Antibody substitutions at the surface of a SPOR domain

A phenylalanine on a beta strand was the only aromatic residue at the site we examined, a patch of strands, helices and loops on a SPOR domain-containing protein from Pseudomonadota. The binder was an antibody Fv, with a heavy chain (HC) and a light chain (LC).

The target had this sequence: MQLGVRNSAGDAQAAFRDMQRKYSQLAGKPELIRQAEVNGKTIYRVRVGPLAKAEATSLCSELQGAGGQCFVAKN

The antibody began with these sequences: VH: QVQLVQSGAEVKKPGASVKVSCKASGYTFTDHYIHWVRQAPGQGLEWMGYINPIIGFTKYAQNFQDRVTMTRDTSISTAYMELSRLRSDDTAVYYCARLPTYFQDNFDTDYWGQGTTVTVSS VL: DIVMSQSPSSLSASVGDRVTITCKSSQSISGFSPIDSILAWYQQKPGKSPKLLIYWTDIRASGVPDRFSGSGSGTDFTLTISSLQPEDFATYYCQQQGWDTTFGQGTKLEIK

Predicted complex (target, then binder):
């Protein structure tokens, strides 16, 4: 489940911690920061996982109901 | 090639409803939000809301909260926007779009439908 | 809702001029994301769909000439065109992508 995108690994890690503090639905969930290249740019995906698709979909629904933003990404 | 193809122009009377479709191709429909944005003649862009296609979650702009419904059919990769209780000031071009968002990989690209002209006249 | 206010509403300029368009948000937009740069700029020509120019405040979209630049933080943002070309006469919108994803009212750039 993806929460955001950042320009550096440090920023991505900080973003994950901030989201965990803000949303109790993310408490105790594993961090999954992945470097990727999109349109020639290096980015860092801020994700919760690995999660089964059903679990990721349920968690994303809960987070959006609480006012957060997310999407269920394919690997 | 990513494409968003919208339904054709509509002429409606005040008090009626309109439903605009937006068929997506060239990508996995459920991986990206679909936004709806309208533009009245000679006016600026007005964001109406979005839908998260995988779970069906919607967020509407306050101005439209009580009149707009956004839905999708994932089996045909199509998003819908329905606006009810139409007024003459709802006359506009209505766009669907994949817009850059801070939480998805589409932060550096935009894709817009061709627009659907809705005319509301008595 | 966050209100995005652009200035000026319209602007007349000549080819070769440097122009600056400003966008001000009613509240800081860095608070909606751990990214400080959720501000975008769009160009729209009459009869056409809008087109992304700048994302994350200051990063040009693919194919956008380097005469376009963005800057700003917090509530105050600018788009600068360093040397106007004939194809740059259009309407420009800023957009923030917080809760309600709002656009500025637009700045129309016309030939003087």
């Amino acid at each position: 489940m993806q929460l955001g995108v950042r320009n550096s690994a440090g920023d991505a890690q900080a973003a994950f911690r901030d989201m965990q503090r803000k949303y109790s639905q993310l408490a105790g969930k594993p961090e999954l920061i992945r470097q990727a290249e999109v349109n020639g740019k290096t980015i860092y995906r801020v994700r919760v996982g690995p999660l089964a698709k059903a679990e990721a979909t349920s968690l994303c629904s809960e987070l959006q109901g609480a006012g957060g933003q997310c999407f269920v990404a394919k690997n | 090639q990513v494409q968003l193809v919208q339904s054709g122009a509509e002429v409606k009377k005040p008090g009626a409803s309109v439903k605009v479709s937006c068929k997506a191709s060239g990508y996995t429909f459920t991986d990206h939000y679909i936004h709806w944005v309208r533009q009245a003649p000679g006016q600026g862009l007005e964001w109406m809301g979005y839908i998260n296609p995988i779970i069906g979650f919607t967020k509407y702009a306050q101005n439209f909260q009580d009149r707009v419904t956004m839905t999708r059919d994932t089996s045909i990769s199509t998003a819908y926007m329905e606006l009810s209780r139409l007024r003459s000031d709802d006359t506009a071009v209505y766009y669907c779009a994949r817009l850059p968002t801070y939480f998805q990989d589409n932060f550096d690209t935009d894709y817009w439908g061709q627009g659907t002209t809705v005319t509301v006249s008595s | 809702d966050i209100v995005m206010s652009q200035s000026p509403s319209s602007l007349s300029a000549s080819v070769g001029d440097r122009v600056t368009i400003t966008c001000k948000s009613s509240q800081s937009i860095s608070g909606f994301s751990p990214i400080d740069s959720i501000l975008a700029w769009y160009q729209q020509k009459p009869g056409k769909s809008p087109k992304l120019l700048i994302y994350w405040t200051d990063i040009r979209a693919s194919g956008v000439p380097d005469r376009f630049s963005g800057s700003g933080s917090g509530t105050d943002f600018t788009l600068t065109i360093s040397s106007l070309q004939p194809e740059d006469f259009a309407t420009y919108y800023c957009q923030q992508q917080g809760w309600d994803t709002t656009f500025g009212q637009g700045t129309k750039l016309e030939i003087k």

Every statement about binding here was a prediction drawn from a modeled interface, with structures and outcomes alike computed rather than measured. Residues were numbered sequentially along each chain, without an antibody numbering scheme. Each trial was made on the best design so far, the baseline, and compared with it. The starting antibody could not be placed on the target with confidence, so its contacts were unknown.

Trial 1 combined HC F103K in CDR-H3 with LC I59M in CDR-L2, exchanging an aromatic ring for a positive charge and a branched side chain for a flexible one. The pair was predicted to bind worse. No reliable pose emerged, and neither substitution could be singled out as the cause.

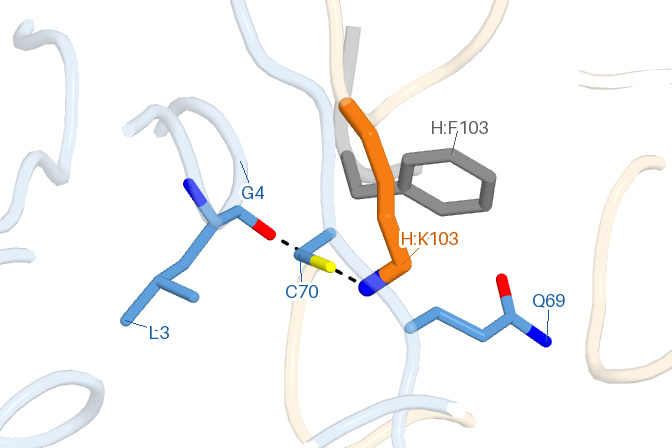
HC F103K is shown with the old side chain in gray, the new one in orange, and target L3, G4, Q69 and C70 in blue. These views use one predicted model apiece and draw its polar contacts as dashes; the discussion ignores those that don't recur across predictions.

In trial 2, HC N52T replaced an amide in CDR-H2 with a branched alcohol, while LC Y55F removed a hydroxyl from the framework. The calculation disfavored the combination. The antibody's placement stayed uncertain, leaving no contacts to explain why.

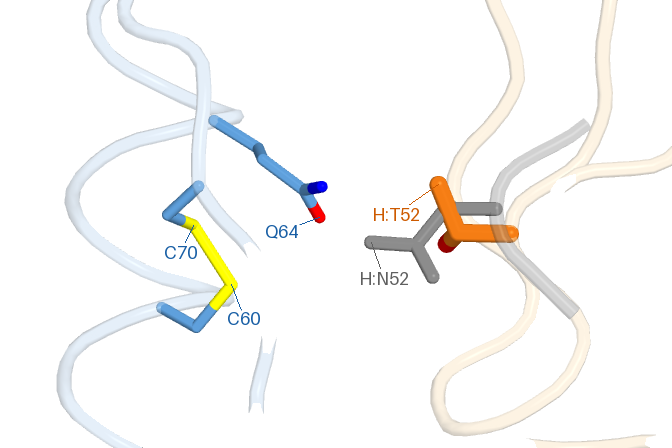
HC N52T is shown with target C60, Q64 and C70.

Trial 3 put a hydrophobic residue at the same CDR-H2 position, HC N52I, and removed a negative charge from CDR-H3 with HC D108S. Together they were computed to be unfavorable, again without a dependable pose. Either loss of polarity might have been responsible.

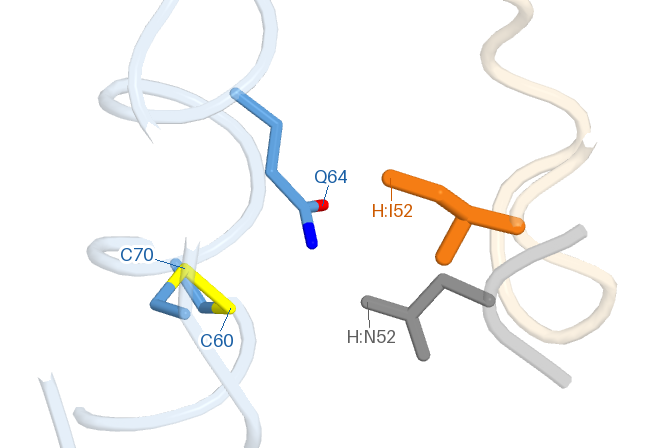
HC N52I appears beside target C60, Q64 and C70.

Trial 4 made HC N52S alone, shortening the side chain while keeping it polar. This variant was predicted to bind worse. Its contacts were unresolved, but the result suggested that a small hydroxyl group was a poor replacement for the amide.

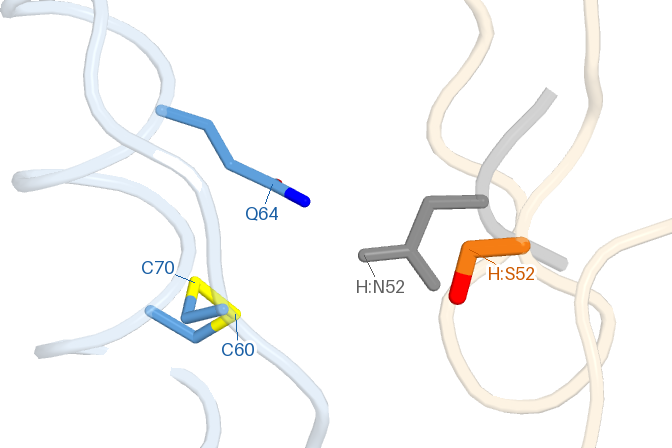
HC N52S is drawn with target C60, Q64 and C70.

Trial 5 moved to CDR-H1, where HC Y33N traded a large aromatic side chain for a short amide. The substitution was disfavored by the calculation. Lost reach or packing surface was a plausible reason, though there was no trustworthy structure to check it against.

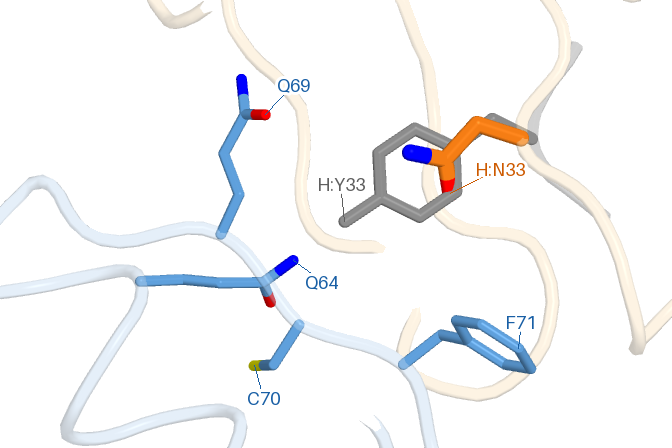
HC Y33N is shown with target Q64, Q69, C70 and F71.

In trial 6, HC I54L shifted the branch point of a hydrophobic side chain in CDR-H2. Predicted binding was about the same, and the pose remained unsettled. The two isomers may simply have been too alike to matter, and the isoleucine stayed.

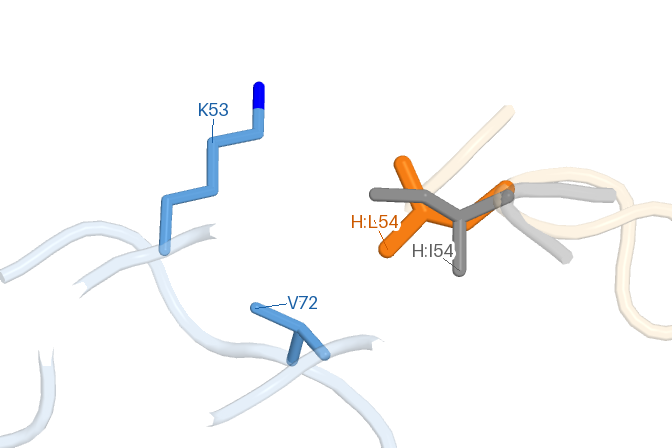
HC I54L appears with target K53 and V72.

Trial 7 made HC Y50P, replacing a CDR-H2 tyrosine with a residue that restricts the backbone. The change was computed to be roughly neutral and was not kept. The proline made no consistent contact with the target, which may explain why so drastic an exchange mattered so little.

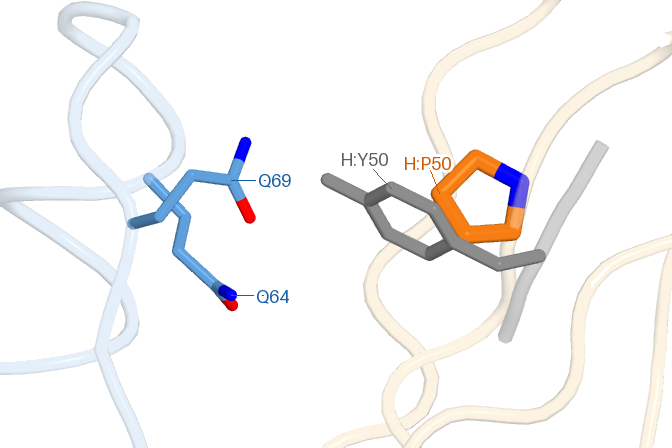
HC Y50P is drawn with target Q64 and Q69.

Trial 8 replaced a CDR-H3 carboxylate with a neutral, branched side chain through HC D105T. The variant was predicted to bind worse and had no reliable placement. That hinted at a role for the aspartate's charge or shape.

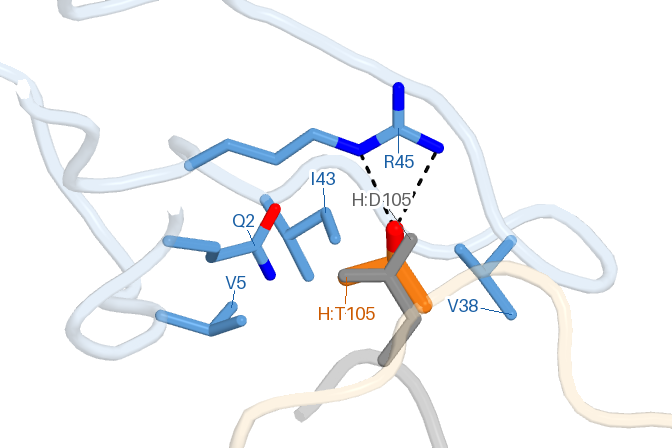
HC D105T is shown among target Q2, V5, V38, I43 and R45.

In trial 9, HC F57H gave CDR-H2 a smaller, more polar ring. The calculation disfavored it, so the starting antibody remained the baseline. Reduced hydrophobic surface was a possible cause, but the pose was too uncertain to say.

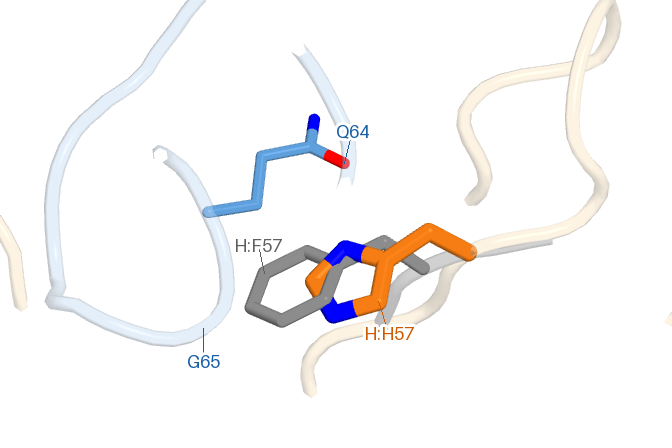
HC F57H appears beside target Q64 and G65.

Trial 10 made HC N52D, turning an amide with no established contacts into a carboxylate of nearly the same shape. This design was predicted to bind better and became the baseline. The antibody could now be placed with confidence, and HC D52 formed a hydrogen bond to Q64 on a target helix. Aspartate probably suited the position because it kept asparagine's geometry while accepting hydrogen bonds more strongly. Serine, threonine and isoleucine had offered neither feature.

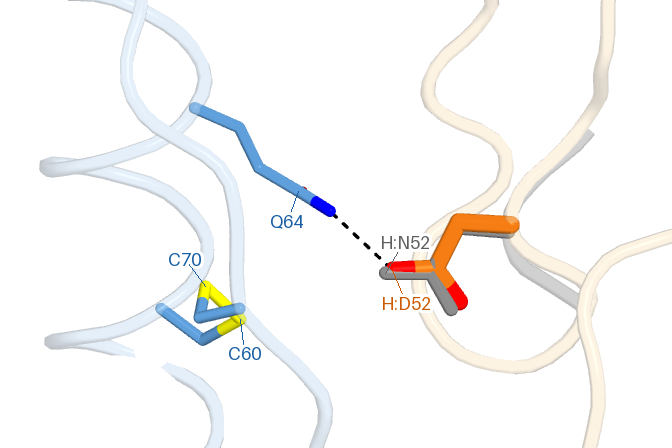
HC N52D is shown with target C60, Q64 and C70.

Trial 11 made HC D108T in CDR-H3, where the aspartate had been hydrogen bonded to N39 in a target loop. The substitution was computed to be unfavorable, and the pose became uncertain again. A short, branched threonine may have given up that bond without supplying anything in its place.

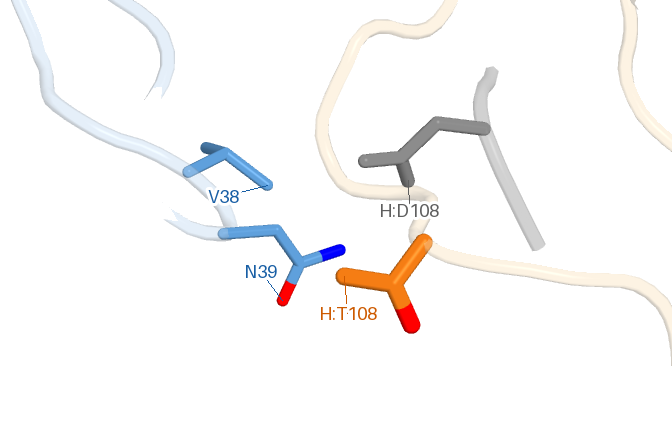
HC D108T is shown with target V38 and N39, with the variant laid onto the earlier design's pose.

Trial 12 changed neighbors in CDR-H3 with HC Q104Y and HC D105E. The glutamine had rested against target F71, while the aspartate had made a hydrogen bond to target Q2 and a salt bridge to target R45. The pair was predicted to bind worse, and no dependable pose survived. Both replacements were larger and may have crowded the target's strands, although their effects could not be separated.

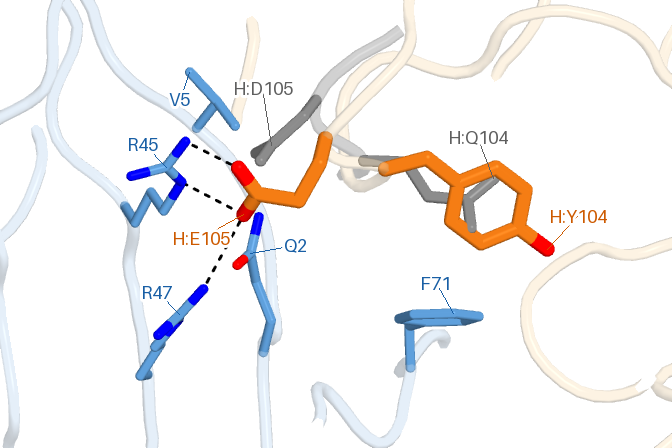
HC Q104Y and D105E are drawn with target Q2, V5, R45, R47 and F71.

Trial 13 joined HC D31E in CDR-H1 with HC F103L in CDR-H3. The aspartate had only grazed target F71 and K74. The phenylalanine had packed against target L3 and Q69, with its backbone hydrogen bonded to target Q2. The calculation favored the pair, and both substitutions entered the baseline.

HC E31 merely brushed target F71, whereas HC L103 kept the old contacts and added target C70 and F71. Elsewhere, HC F107 gained packing against target K41, LC W99 bonded to the backbone of target G67, and HC D105 lost its hydrogen bond to target Q2. Leucine may have fitted this patch more snugly than a rigid ring or the lysine tried earlier, but no variant isolated its effect.

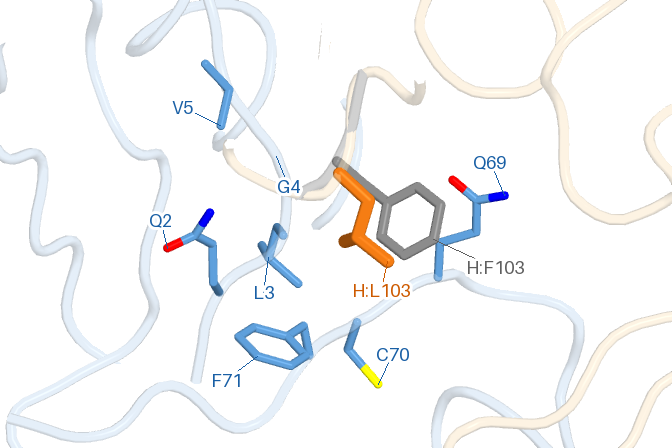
HC F103L is shown among target Q2, L3, Q69, C70 and F71.

Trial 14 paired HC F57Y with LC P34H in CDR-L1. The phenylalanine had lain against target Q64, and the proline against target D18. Predicted binding was essentially unchanged, and the baseline stood. HC Y57 kept its packing and added a hydrogen bond to the backbone of target Q64, while LC H34 scarcely reached target D18. A gain and a loss may have canceled, or both may have been unimportant.

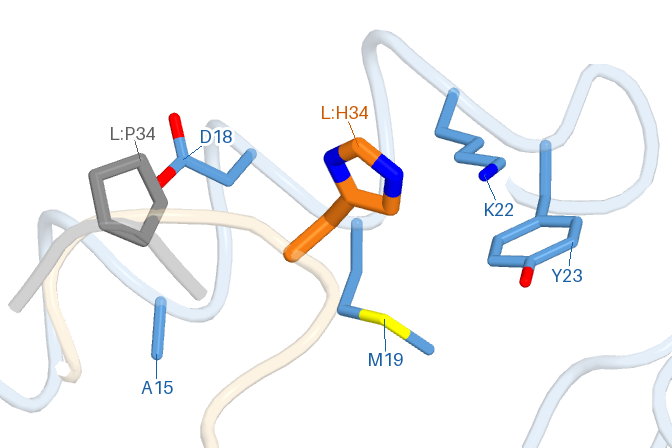
LC P34H is shown with target A15, D18, M19, K22 and Y23, with the old binder laid onto the new pose.

Trial 15 shrank one CDR-H3 residue and enlarged another, through HC Q104S and HC F107W. The glutamine had touched target F71, and the phenylalanine had packed against target V38, K41 and I43. The combination was computed to be unfavorable.

The serine still touched target F71, but the tryptophan now lay on target V5 and I43. Although HC D105 gained packing against target R45, HC L103 lost target C70, HC D108 lost its bond to target N39, and LC W56 lost target N7. Such scattered losses suggested that the interface had shifted, perhaps to accommodate the larger ring, though the serine could also have contributed.

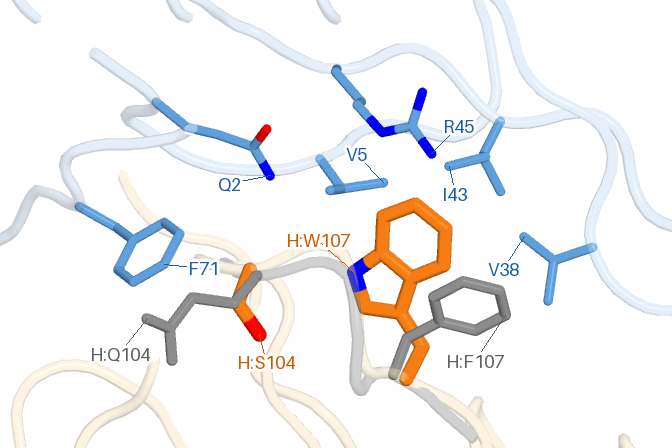
HC Q104S and F107W appear with target V5, V38, I43, R45 and F71, with the old binder laid onto the new pose.

Trial 16 made HC D105E on its own. The aspartate had packed against target V38 and formed a salt bridge with target R45. The longer acid was disfavored by the calculation. It kept the salt bridge but packed against target R45 instead of V38. Farther away, HC D108 lost a salt bridge to target K41, and LC W99 lost its bond to the target G67 backbone. Charge alone was apparently insufficient here, and the added methylene probably displaced the surrounding loop.

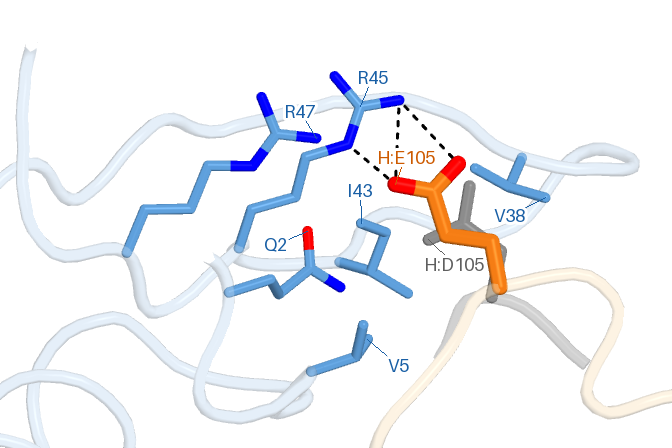
HC D105E is drawn with target Q2, V5, V38, I43, R45 and R47.

Trial 17 introduced methionines into CDR-H3 with HC Y102M and HC D108M. The tyrosine had hydrogen bonded to target Q69 and, backbone to backbone, to target V5. The aspartate had held target N39 by a hydrogen bond and target K41 by a salt bridge. The calculation showed no clear preference, and neither substitution was carried forward.

HC M102 kept the backbone bond and leaned on target R6, while HC M108 packed against target V38 and N39. HC Y50 gained a hydrogen bond to target Q69, HC I55 reached target S61, and LC W99 exchanged its contacts with target G67 for packing against target M19. The new contacts seemed roughly to repay the polar ones that were lost.

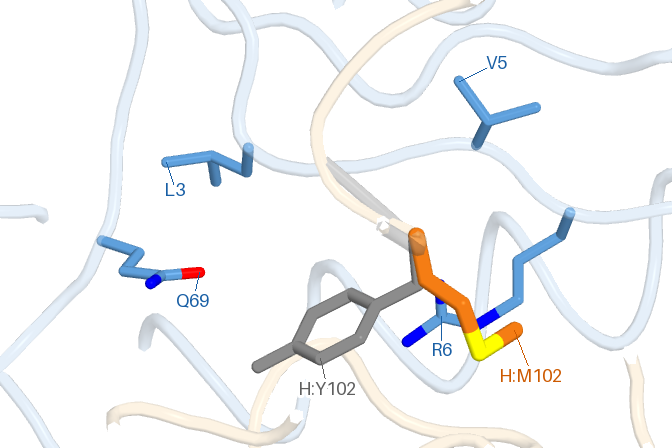
HC Y102M is shown with target L3, V5, R6 and Q69.

Trial 18 combined HC Y50F with HC Y102E. In the baseline, HC Y50 had no persistent target contact, while HC Y102 made its hydrogen bonds to target Q69 and the target V5 backbone. This design was predicted to bind far better and became the baseline.

HC F50 likewise had no regular partner on the target. HC E102 preserved the backbone bond, packed against target Q69 and formed a salt bridge with target R6. In addition, HC I55 met target S61, LC F32 met target L3, and HC D105 regained its bond to target Q2. The salt bridge from HC D108 to target K41 and the bond from LC W99 to target G67 were lost. The likeliest explanation was that glutamate answered the arginine's charge, as tyrosine and methionine could not. Still, neither substitution was tested alone, and HC Y50F may have helped indirectly.

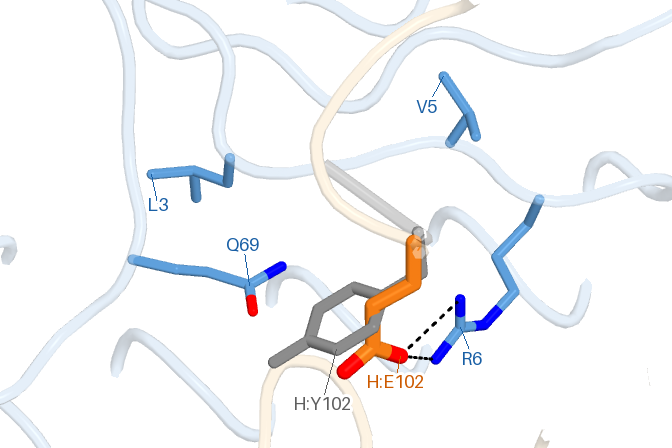
HC Y102E is shown with target L3, V5, R6 and Q69.

That design was the best overall, carrying HC D31E, Y50F, N52D, Y102E and F103L with an unchanged LC. It was predicted to bind far better than the starting antibody, although confidence in its modeled interface was only moderate.

Its sequences were these: VH: QVQLVQSGAEVKKPGASVKVSCKASGYTFTEHYIHWVRQAPGQGLEWMGFIDPIIGFTKYAQNFQDRVTMTRDTSISTAYMELSRLRSDDTAVYYCARLPTELQDNFDTDYWGQGTTVTVSS VL: DIVMSQSPSSLSASVGDRVTITCKSSQSISGFSPIDSILAWYQQKPGKSPKLLIYWTDIRASGVPDRFSGSGSGTDFTLTISSLQPEDFATYYCQQQGWDTTFGQGTKLEIK

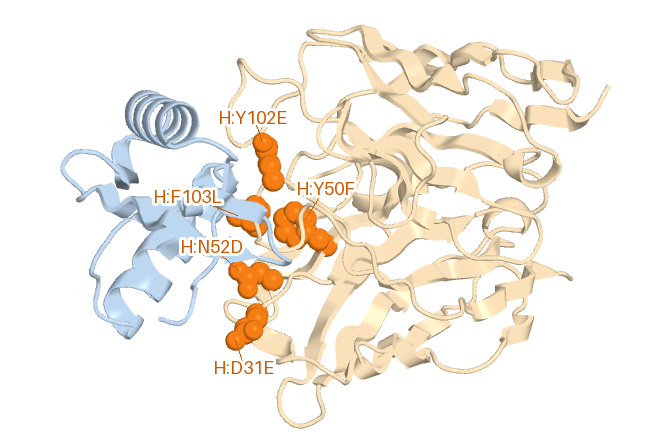
The whole final complex is shown with the target in pale blue, the binder in pale orange, and the side chains that differ from the start as orange spheres.

What, then, did this target want from a binder? The predictions favored a CDR-H3 that lay along its strands, with acids facing the arginines and hydrophobic residues covering the neighboring surface. That meant glutamate at HC 102 for target R6, the shorter aspartate at HC 105 for target R45 and Q2, and leucine at HC 103 against target L3, Q69, C70 and F71. HC Q104 also covered target F71, and HC F107 covered target V5 and I43.

Around that loop, the favored design offered target Q64 hydrogen bonding partners in HC D52 and Y33, with hydrophobic support from HC I54, I55 and F57. The LC contributed mainly aromatic packing: LC F32 against a patch including target L3, A15, M19 and V46, LC W56 along target V5 to N7, and LC W99 against target Q64, G68 and Q69.

Among single substitutions, the predictions argued against serine at HC 52, asparagine at HC 33, histidine at HC 57, threonine at HC 105 or 108, and glutamate at HC 105. Lysine at HC 103 and larger rings at HC 104 or 107 were also suspect, though tested only in pairs. Overall, the calculation favored side chains that matched both the chemistry of their target partners and the distance to them.